# Mutations in a minibinder against an SMI1/KNR4 family protein

The site on this SMI1/KNR4 family protein from Parasphingorhabdus sp. posed a problem of mixed chemistry. Its loops and short strands placed aromatic and aliphatic side chains among acidic ones, so a binder had to cover nonpolar surface without leaving nearby polar groups short of partners. All structures and binding effects described here, however plausible, were computed rather than measured.

Target sequence: MSVLINHLSEMDYLPVDPESQPPENYSLVVEKALQCRLPEHYREFIDYFPRTGACYLESCICLDRKDEKYPDSEICWSSLFGHENSDLGGLIPININYPDYRIENMMIIGDDAFGNWLYMSVEPDKNSSIYFMDRRFSQPGEKSGLLLLAETFEDFILNSFTKAEEFFK

Starting 81-residue minibinder: MKIILKRLKSKKYTVDAILDEDKGTITLKITSEDEKEEIEVNLEDIDELYLGANYVTVIFKDGRVIIVSSNGIVEKFLEKQ

Modelled complex:
């Protein structure tokens, strides 16, 4: 089991709808539908966890650089998109049905709990850098407003951690 | 009239976000094998509502935040970012 898959398993990453029925070789279905080539480690991820998933606890990643817009120097994310029939959680429908949010050589791969999206670069011969689109500071479709979270998808996952929060009051 | 805005399902829980137009409320109905729980929220108290892949998030005008996920209920006060 790869280090990436093991790390997500240790974070209790689970499908949000266990009844979803992803097609075989979902990475190939995604590449065909979105007309892109997926980075090797993202392909490994999406074939192992083909359904939209989330960690049980709040998932966060620390920023490398101080940014006054984020005093805690953390971005917390909710889910990573996969197979699902919903525009709210389906990897393919999100990338097709929201043309105002399309960015050349990028795909939307996840969200946070506040309606913001995660993007991954799929530019040929470039790193799979992961970015955060914060609706408070970015316009749809604008690359210049995105916040870099990690240089590669692998680093995004391996540098993510769960944060203990109070549950249930 | 009642409208289901969102349904989240997991191994343990089903969460429905239900709009009641006549009462002016949204109800977060959490159902598991053993129990049912409801949180009713008046629309006039809501600042923002997000219906995400794994979350229903209610941000109140007074700054409270309720986040309900398919894996459990999370309630905390957050500053809007």
């Amino acid at each position: 089991m790869s280090v990436l898959i093991n790390h997500l398993s240790e974070m209790d990453y689970l499908p949000v709808d266990p009844e979803s029925q992803p097609p075989e070789n979902y990475s190939l279905v995604v590449e065909k539908a979105l007309q892109c080539r997926l980075p090797e480690h993202y392909r490994e991820f999406i074939d192992y966890f083909p359904r939209t998933g989330a960690c049980y606890l709040e998932s966060c990643i620390c920023l490398d650089r101080k940014d006054e817009k984020y005093p805690d120097s953390e971005i917390c994310w909710s889910s990573l998109f996969g197979h699902e029939n919903s525009d709210l959680g389906g990897l393919i429908p999100i990338n097709i049905n929201y043309p105002d949010y399309r960015i050349e050589n990028m795909m939307i791969i996840g969200d946070d709990a506040f309606g913001n999206w995660l993007y991954m670069s799929v530019e040929p011969d470039k790193n799979s850098s992961i970015y955060f689109m914060d609706r408070r500071f970015s316009q749809p479709g604008e690359k210049s407003g995105l916040l870099l979270l990690a240089e590669t998808f692998e680093d995004f996952i391996l540098n993510s951690f769960t944060k203990a929060e109070e549950f249930f009051k | 009239m009642k409208i289901i805005l969102k349904r989240l399902k997991s191994k343990k829980y089903t969460v429905d976000a239900i709009l009641d137009e006549d009462k002016g409320t949204i109800t977060l109905k959490i159902t598991s094998e053993d129990e049912k729980e409801e949180i009713e929220v008046n629309l006039e108290d809501i600042d923002e509502l997000y219906l995400g892949a794994n979350y229903v998030t209610v941000i109140f005008k007074d700054g409270r935040v309720i986040i309900v996920s398919s894996n459990g209920i999370v309630e905390k006060f957050l500053e809007k970012q």

Each design was made from the running best, initially the starting sequence, and compared with it. Mutations always refer to the binder, and target residues are identified as such.

## The outer strands and the loop at position 53

The first design combined K9L in strand 1 with G72Q and I73V in strand 8. K9 had formed a salt bridge with target E19, while G72 had grazed target F168 and I73 had grazed target F167 and F168. Computed binding was essentially unchanged, and the starting sequence was kept. L9 only brushed target V16 and D17, Q72 brushed target Y56, and V73 made no lasting contact. The salt bridge seemed dispensable, although the mutations could have offset one another.

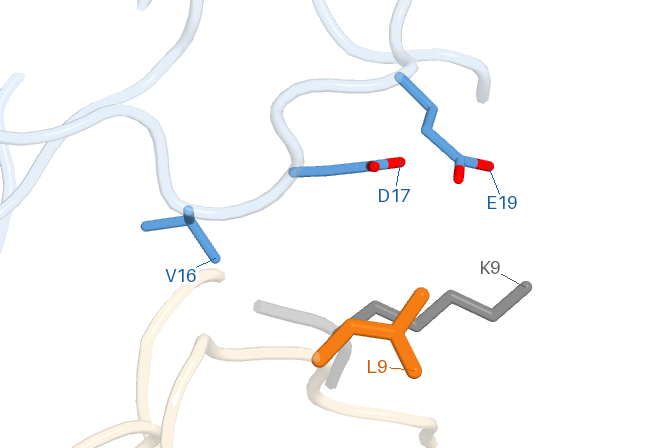
K9L near target V16, D17 and E19, with the old side chain in gray, the new one in orange and target residues in blue. In every panel, a dashed line is a polar contact in that particular model; the text goes by what most predictions agree on, which may be fewer bonds.

A53D altered a loop residue that had rested against target F81 and hydrogen-bonded through its backbone to target D111. The design underperformed in silico and was dropped. Its binding mode was uncertain, but a carboxylate would probably be unwelcome between an aromatic ring and another acid.

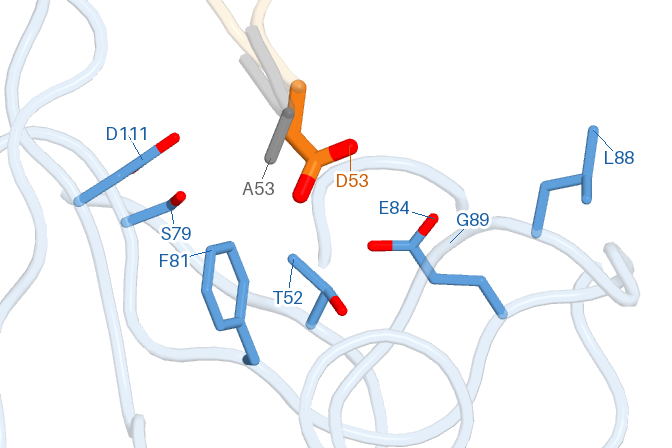
A53D with target T52, S79, F81, E84, L88, G89 and D111.

T57P, E75T and Q81K were introduced together. T57, in strand 6, had hydrogen-bonded to the backbone of target A113 and packed against target F114. E75 in strand 8 had grazed target K169, and the terminal Q81 had lain against target R136. Computed binding fell sharply, and no reliable complex emerged. Proline lacks both threonine's hydroxyl and the backbone NH used in strand pairing, making T57P a plausible but unconfirmed cause.

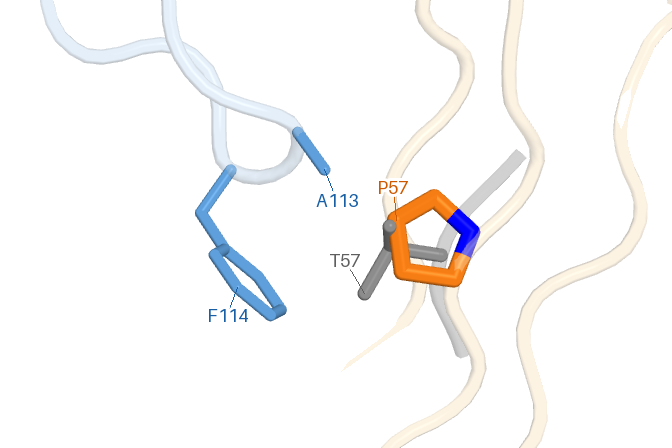
T57P beside target A113 and F114.

I59V shortened another strand 6 side chain that had packed against target F114. The design performed on a par with the running best and was not retained. V59 scarcely reached the ring, but binder V65 now met it, perhaps making up for the lost methyl group.

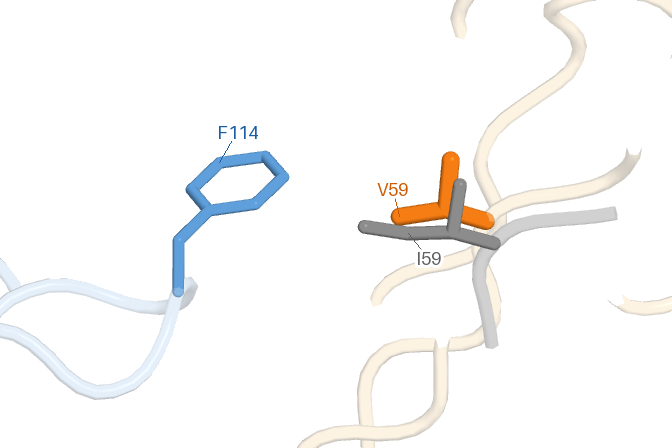
I59V beside target F114.

K6R replaced a strand 1 lysine that had no persistent contact with the target. This design outperformed the starting sequence in silico and became the running best. R6 formed a salt bridge with target E84 and lay against target L88, while binder Y50 gained contact with target R135. Arginine keeps lysine's charge, but its longer reach and flat guanidinium group probably let it engage the acid and the leucine together.

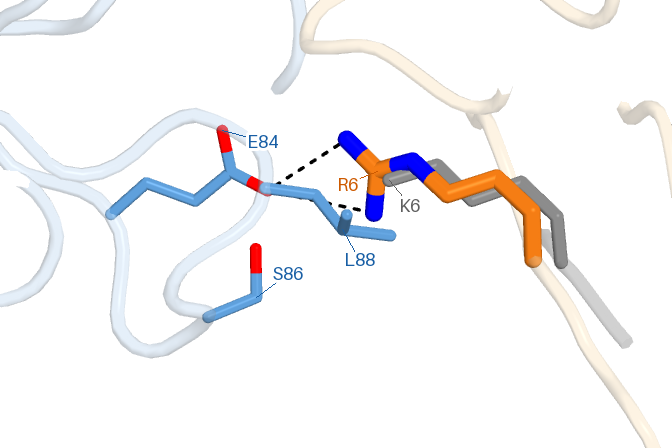
K6R with target E84, S86 and L88.

## The central strands and surrounding loops

Y50L, A53G and Y55H were then combined. Y50 in strand 5 had covered target F114, G115 and R135. A53 had touched target F81, with its backbone hydrogen-bonded to target L88 and D111, and Y55 in strand 6 had packed against target S78 and A113. Computed binding went up, and all three mutations were carried forward.

L50 retained contact with target F114, and G53 gave up target F81 but preserved the backbone bonds. H55 stayed against target A113 and added a hydrogen bond to the backbone of target D112. Smaller side chains may have allowed a closer fit, but no single mutation could be credited.

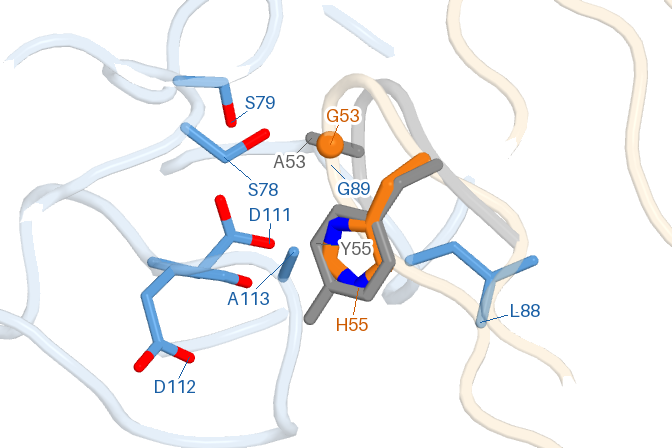
A53G and Y55H with target S78, S79, L88, G89, D111, D112 and A113.

E35Q removed the charge from a loop residue with no regular target contact. Computed binding held level, so the running best stood. Q35 was equally unengaged, consistent with a position outside the interface. Binder K9 picked up a contact with target P18, to no evident benefit.

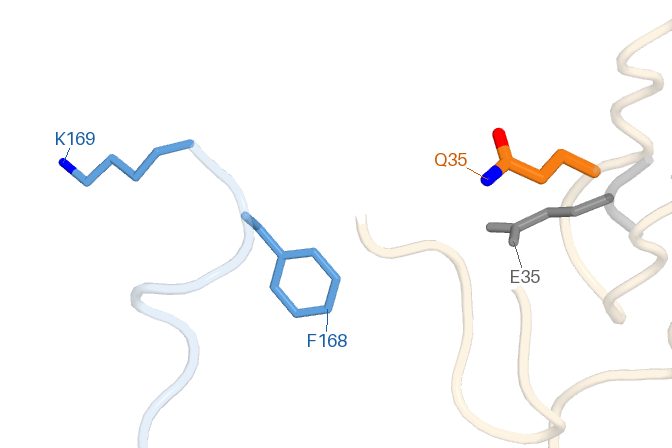
E35Q, shown with target F168 and K169.

Another design carried Y13E, G53P and V65P. Y13 in strand 2 had made no stable target contact, the G53 backbone had bonded to target L88 and D111, and V65 in strand 7 had packed against target F114. It underperformed severely in silico and could not be placed with confidence. Proline could have distorted the loop at 53 or the strand at 65, and losing Y13 could have weakened the fold. These effects were not separable.

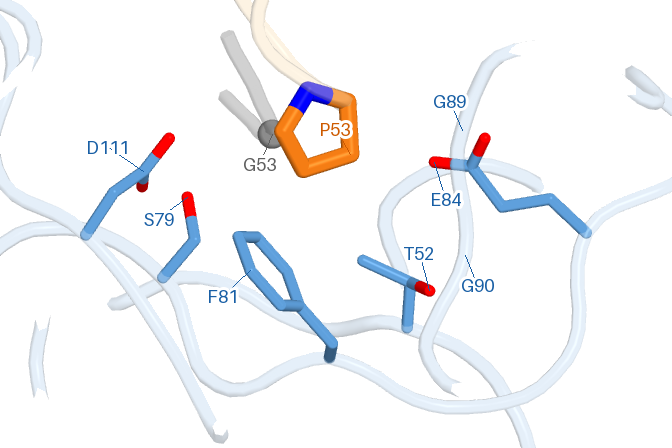
G53P with target T52, S79, F81, E84, G89, G90 and D111.

H55M exchanged the strand 6 histidine that had packed against target A113 and bonded to the backbone of target D112. Computed binding dropped steeply, leaving no trustworthy model of the complex. Tyrosine and histidine had both been accommodated here, which suggested that the position suited a flat ring with a polar group. Flexible methionine offered neither feature.

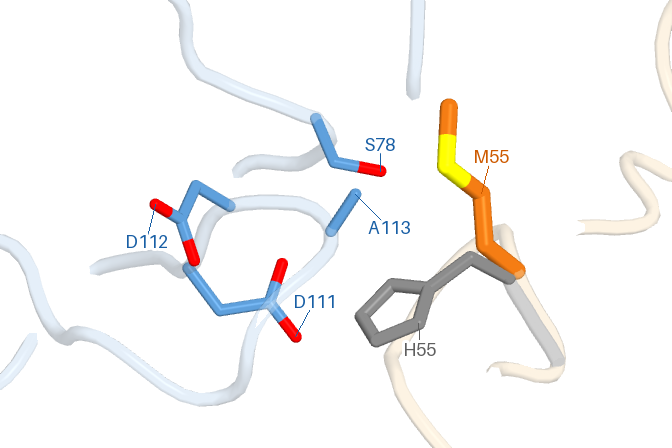
H55M with target S78, D111, D112 and A113.

L51Y enlarged a strand 5 residue that had rested on target L88. The result was a large decrease in computed binding, and the mutation was discarded. Y51 still packed against the same leucine, so the contacts did not explain the loss. The rigid, bulkier ring may have fitted poorly in the available space.

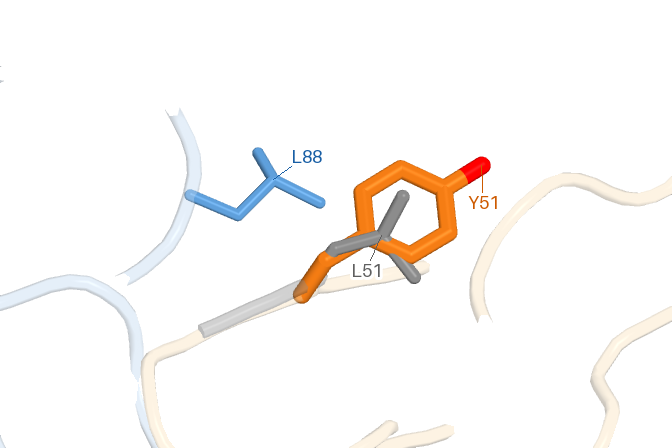
L51Y beside target L88.

K11E reversed the charge of a loop residue that had not consistently touched the target. In silico, the design roughly matched the running best and did not replace it. E11 merely brushed target P18. The salt bridge between binder K76 and target E58 disappeared at no apparent cost, suggesting that it contributed little.

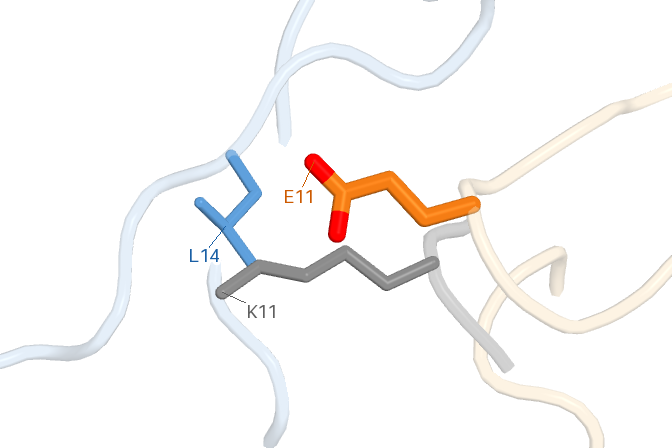
K11E, shown with target L14.

I67T put a smaller, polar side chain in strand 7, where isoleucine had packed against target A113 and F114. The design underperformed by a wide margin in silico, and the binder shifted on the target. T67 stayed against target A113 and hydrogen-bonded to its backbone, but no longer reached target F114.

Binder L50 also moved from target F114 to G115, binder R6 left target L88, and the backbone bond between binder K9 and target V16 was lost. New hydrogen bonds from binder N54 to target S78 and from binder H55 to target D111 did not compensate. Nonpolar cover of the phenylalanine was probably worth more than these polar contacts.

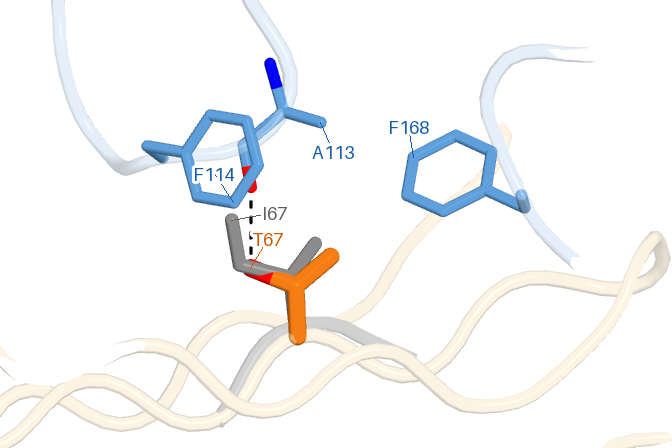
I67T with target A113, F114 and F168, with the old binder superimposed on the new pose.

N54H changed a loop asparagine that had nestled against target V16 and A54. Computed binding went down substantially, so the asparagine was kept. H54 touched target A54 and S78 but not V16. Binder H55 gained a hydrogen bond to target S78, while binder T57 lost contact with target F114. The larger ring may have disturbed the seating of the adjoining strand.

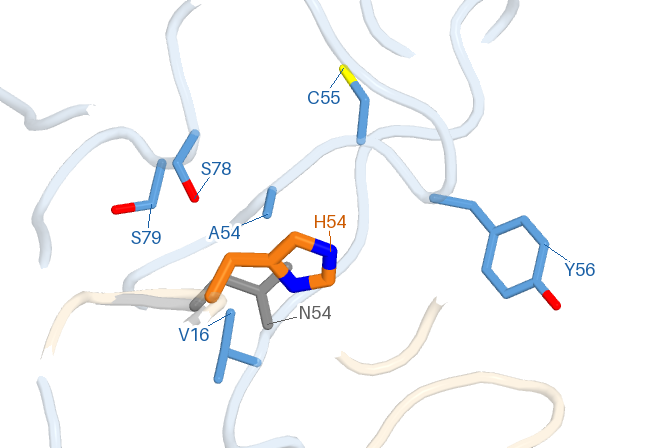
N54H with target V16, A54, C55, Y56, S78 and S79.

G53S added a small polar side chain where the glycine backbone had bonded to target L88 and D111. This design fell far below the running best in silico and bound in a displaced position in the model. S53 hydrogen-bonded to target E84 in place of the backbone bonds, and binder R6 lost both target E84 and L88. The backbone bond between binder K9 and target V16 also disappeared.

Binder N54 gained a bond to target S78 and binder I73 met target L57, but binder E75 came close to the like-charged target E58. Because alanine had been tolerated and aspartate had not done as well, the position appeared to favor a minimal side chain without a polar group.

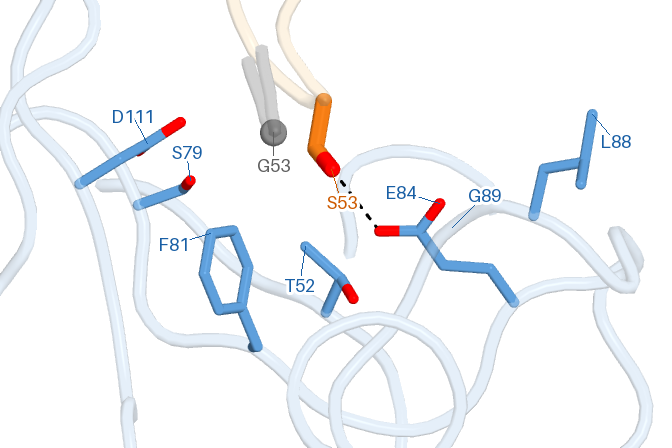
G53S with target T52, S79, F81, E84, L88, G89 and D111.

H55M was next combined with I67L and K76P. H55 had engaged target D112 and A113, I67 had packed against target A113 and F114, and K76 in strand 8 had formed salt bridges with target E58 and E165. Computed binding declined heavily, and the placement of the binder was unresolved. H55M alone had caused a large loss, so this design revealed little about the other two mutations.

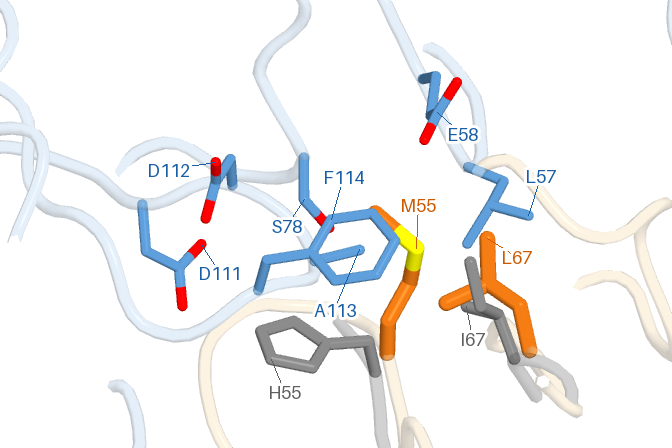
H55M and I67L with target L57, E58, S78, D111, D112, A113 and F114, with the variant superimposed on the earlier design's pose.

## Strand 1 and the loop at position 71

R6L replaced the arginine that had paired with target E84 and lain against target L88. The design underperformed markedly in silico and was set aside. L6 made no sustained target contact. Binder L51 and G53 also lost their interactions with target L88, and binder K9 lost its backbone bond to target V16. Unlike lysine or arginine, leucine is short and uncharged, and its presence seemed to loosen this whole side of the interface.

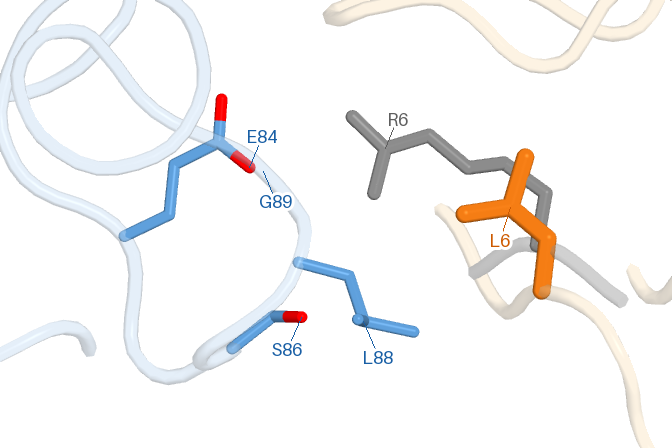
R6L with target E84, S86, L88 and G89.

L8A trimmed a strand 1 leucine that had only grazed target V16. Computed binding went down sharply, and no dependable complex was obtained. So light a contact did not account for the result. L8 may instead have supported the binder's own packing.

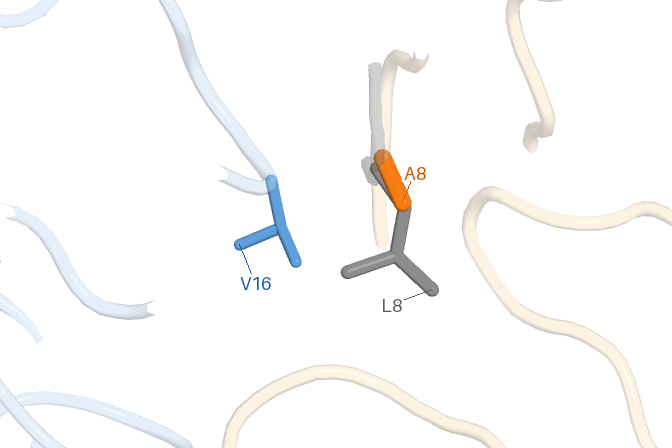
L8A near target V16, with the variant superimposed on the earlier design's pose.

N71F substituted a loop asparagine that had packed against target Y56. The design outperformed the running best in silico and replaced it. F71 kept that contact and extended across target L14, A54 and C55. The phenyl ring probably buried a largely nonpolar patch that the small amide had left uncovered.

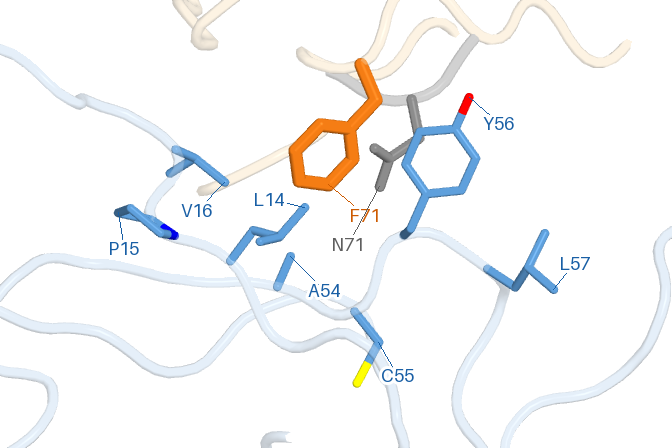
N71F with target L14, P15, V16, A54, C55, Y56 and L57.

## Requirements of the site

The overall best design carried K6R, Y50L, A53G, Y55H and N71F. It far outperformed the starting sequence in silico, and its interface was predicted with confidence.

Final sequence: MKIILRRLKSKKYTVDAILDEDKGTITLKITSEDEKEEIEVNLEDIDELLLGGNHVTVIFKDGRVIIVSSFGIVEKFLEKQ

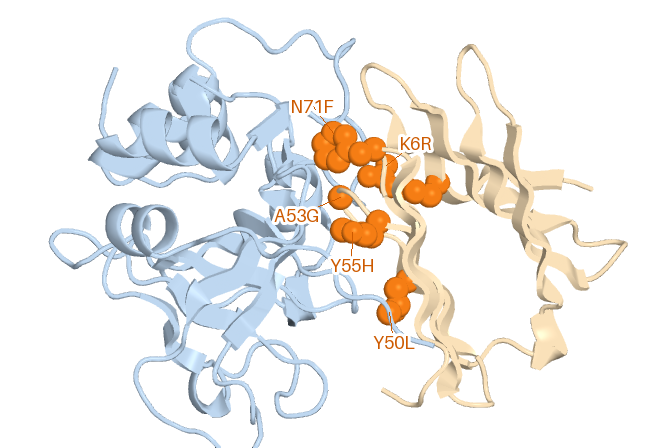
The whole final complex, with the target in pale blue, the binder in pale orange and side chains that differ from the start as orange spheres.

The predictions favored nonpolar cover in two regions. Binder F71 lay across target L14, A54, C55 and Y56, while binder L50, T57 and I67 surrounded target F114, with T57 also bonding to the backbone of target A113. On the acidic side, they favored arginine at binder position 6 to pair with target E84, and leucine at 51 to join it against target L88.

The central loop did best with compact residues: glycine at 53, bonding through its backbone to target L88 and D111, and asparagine at 54, against target V16 and A54. Position 55 suited a polar ring, and in the final model H55 hydrogen-bonded to target S78 and packed against target A113. Binder K9 and E48 formed salt bridges with target E19 and R135, although neither was shown to be necessary.

The predictions argued against polar side chains at binder positions 53 and 67, larger rings at 51 and 54, methionine at 55, leucine at 6 and alanine at 8. Every design that introduced proline also lost computed binding, though always alongside other mutations. Overall, the models favored added contacts that left the central loop and the packing around target F114 in place.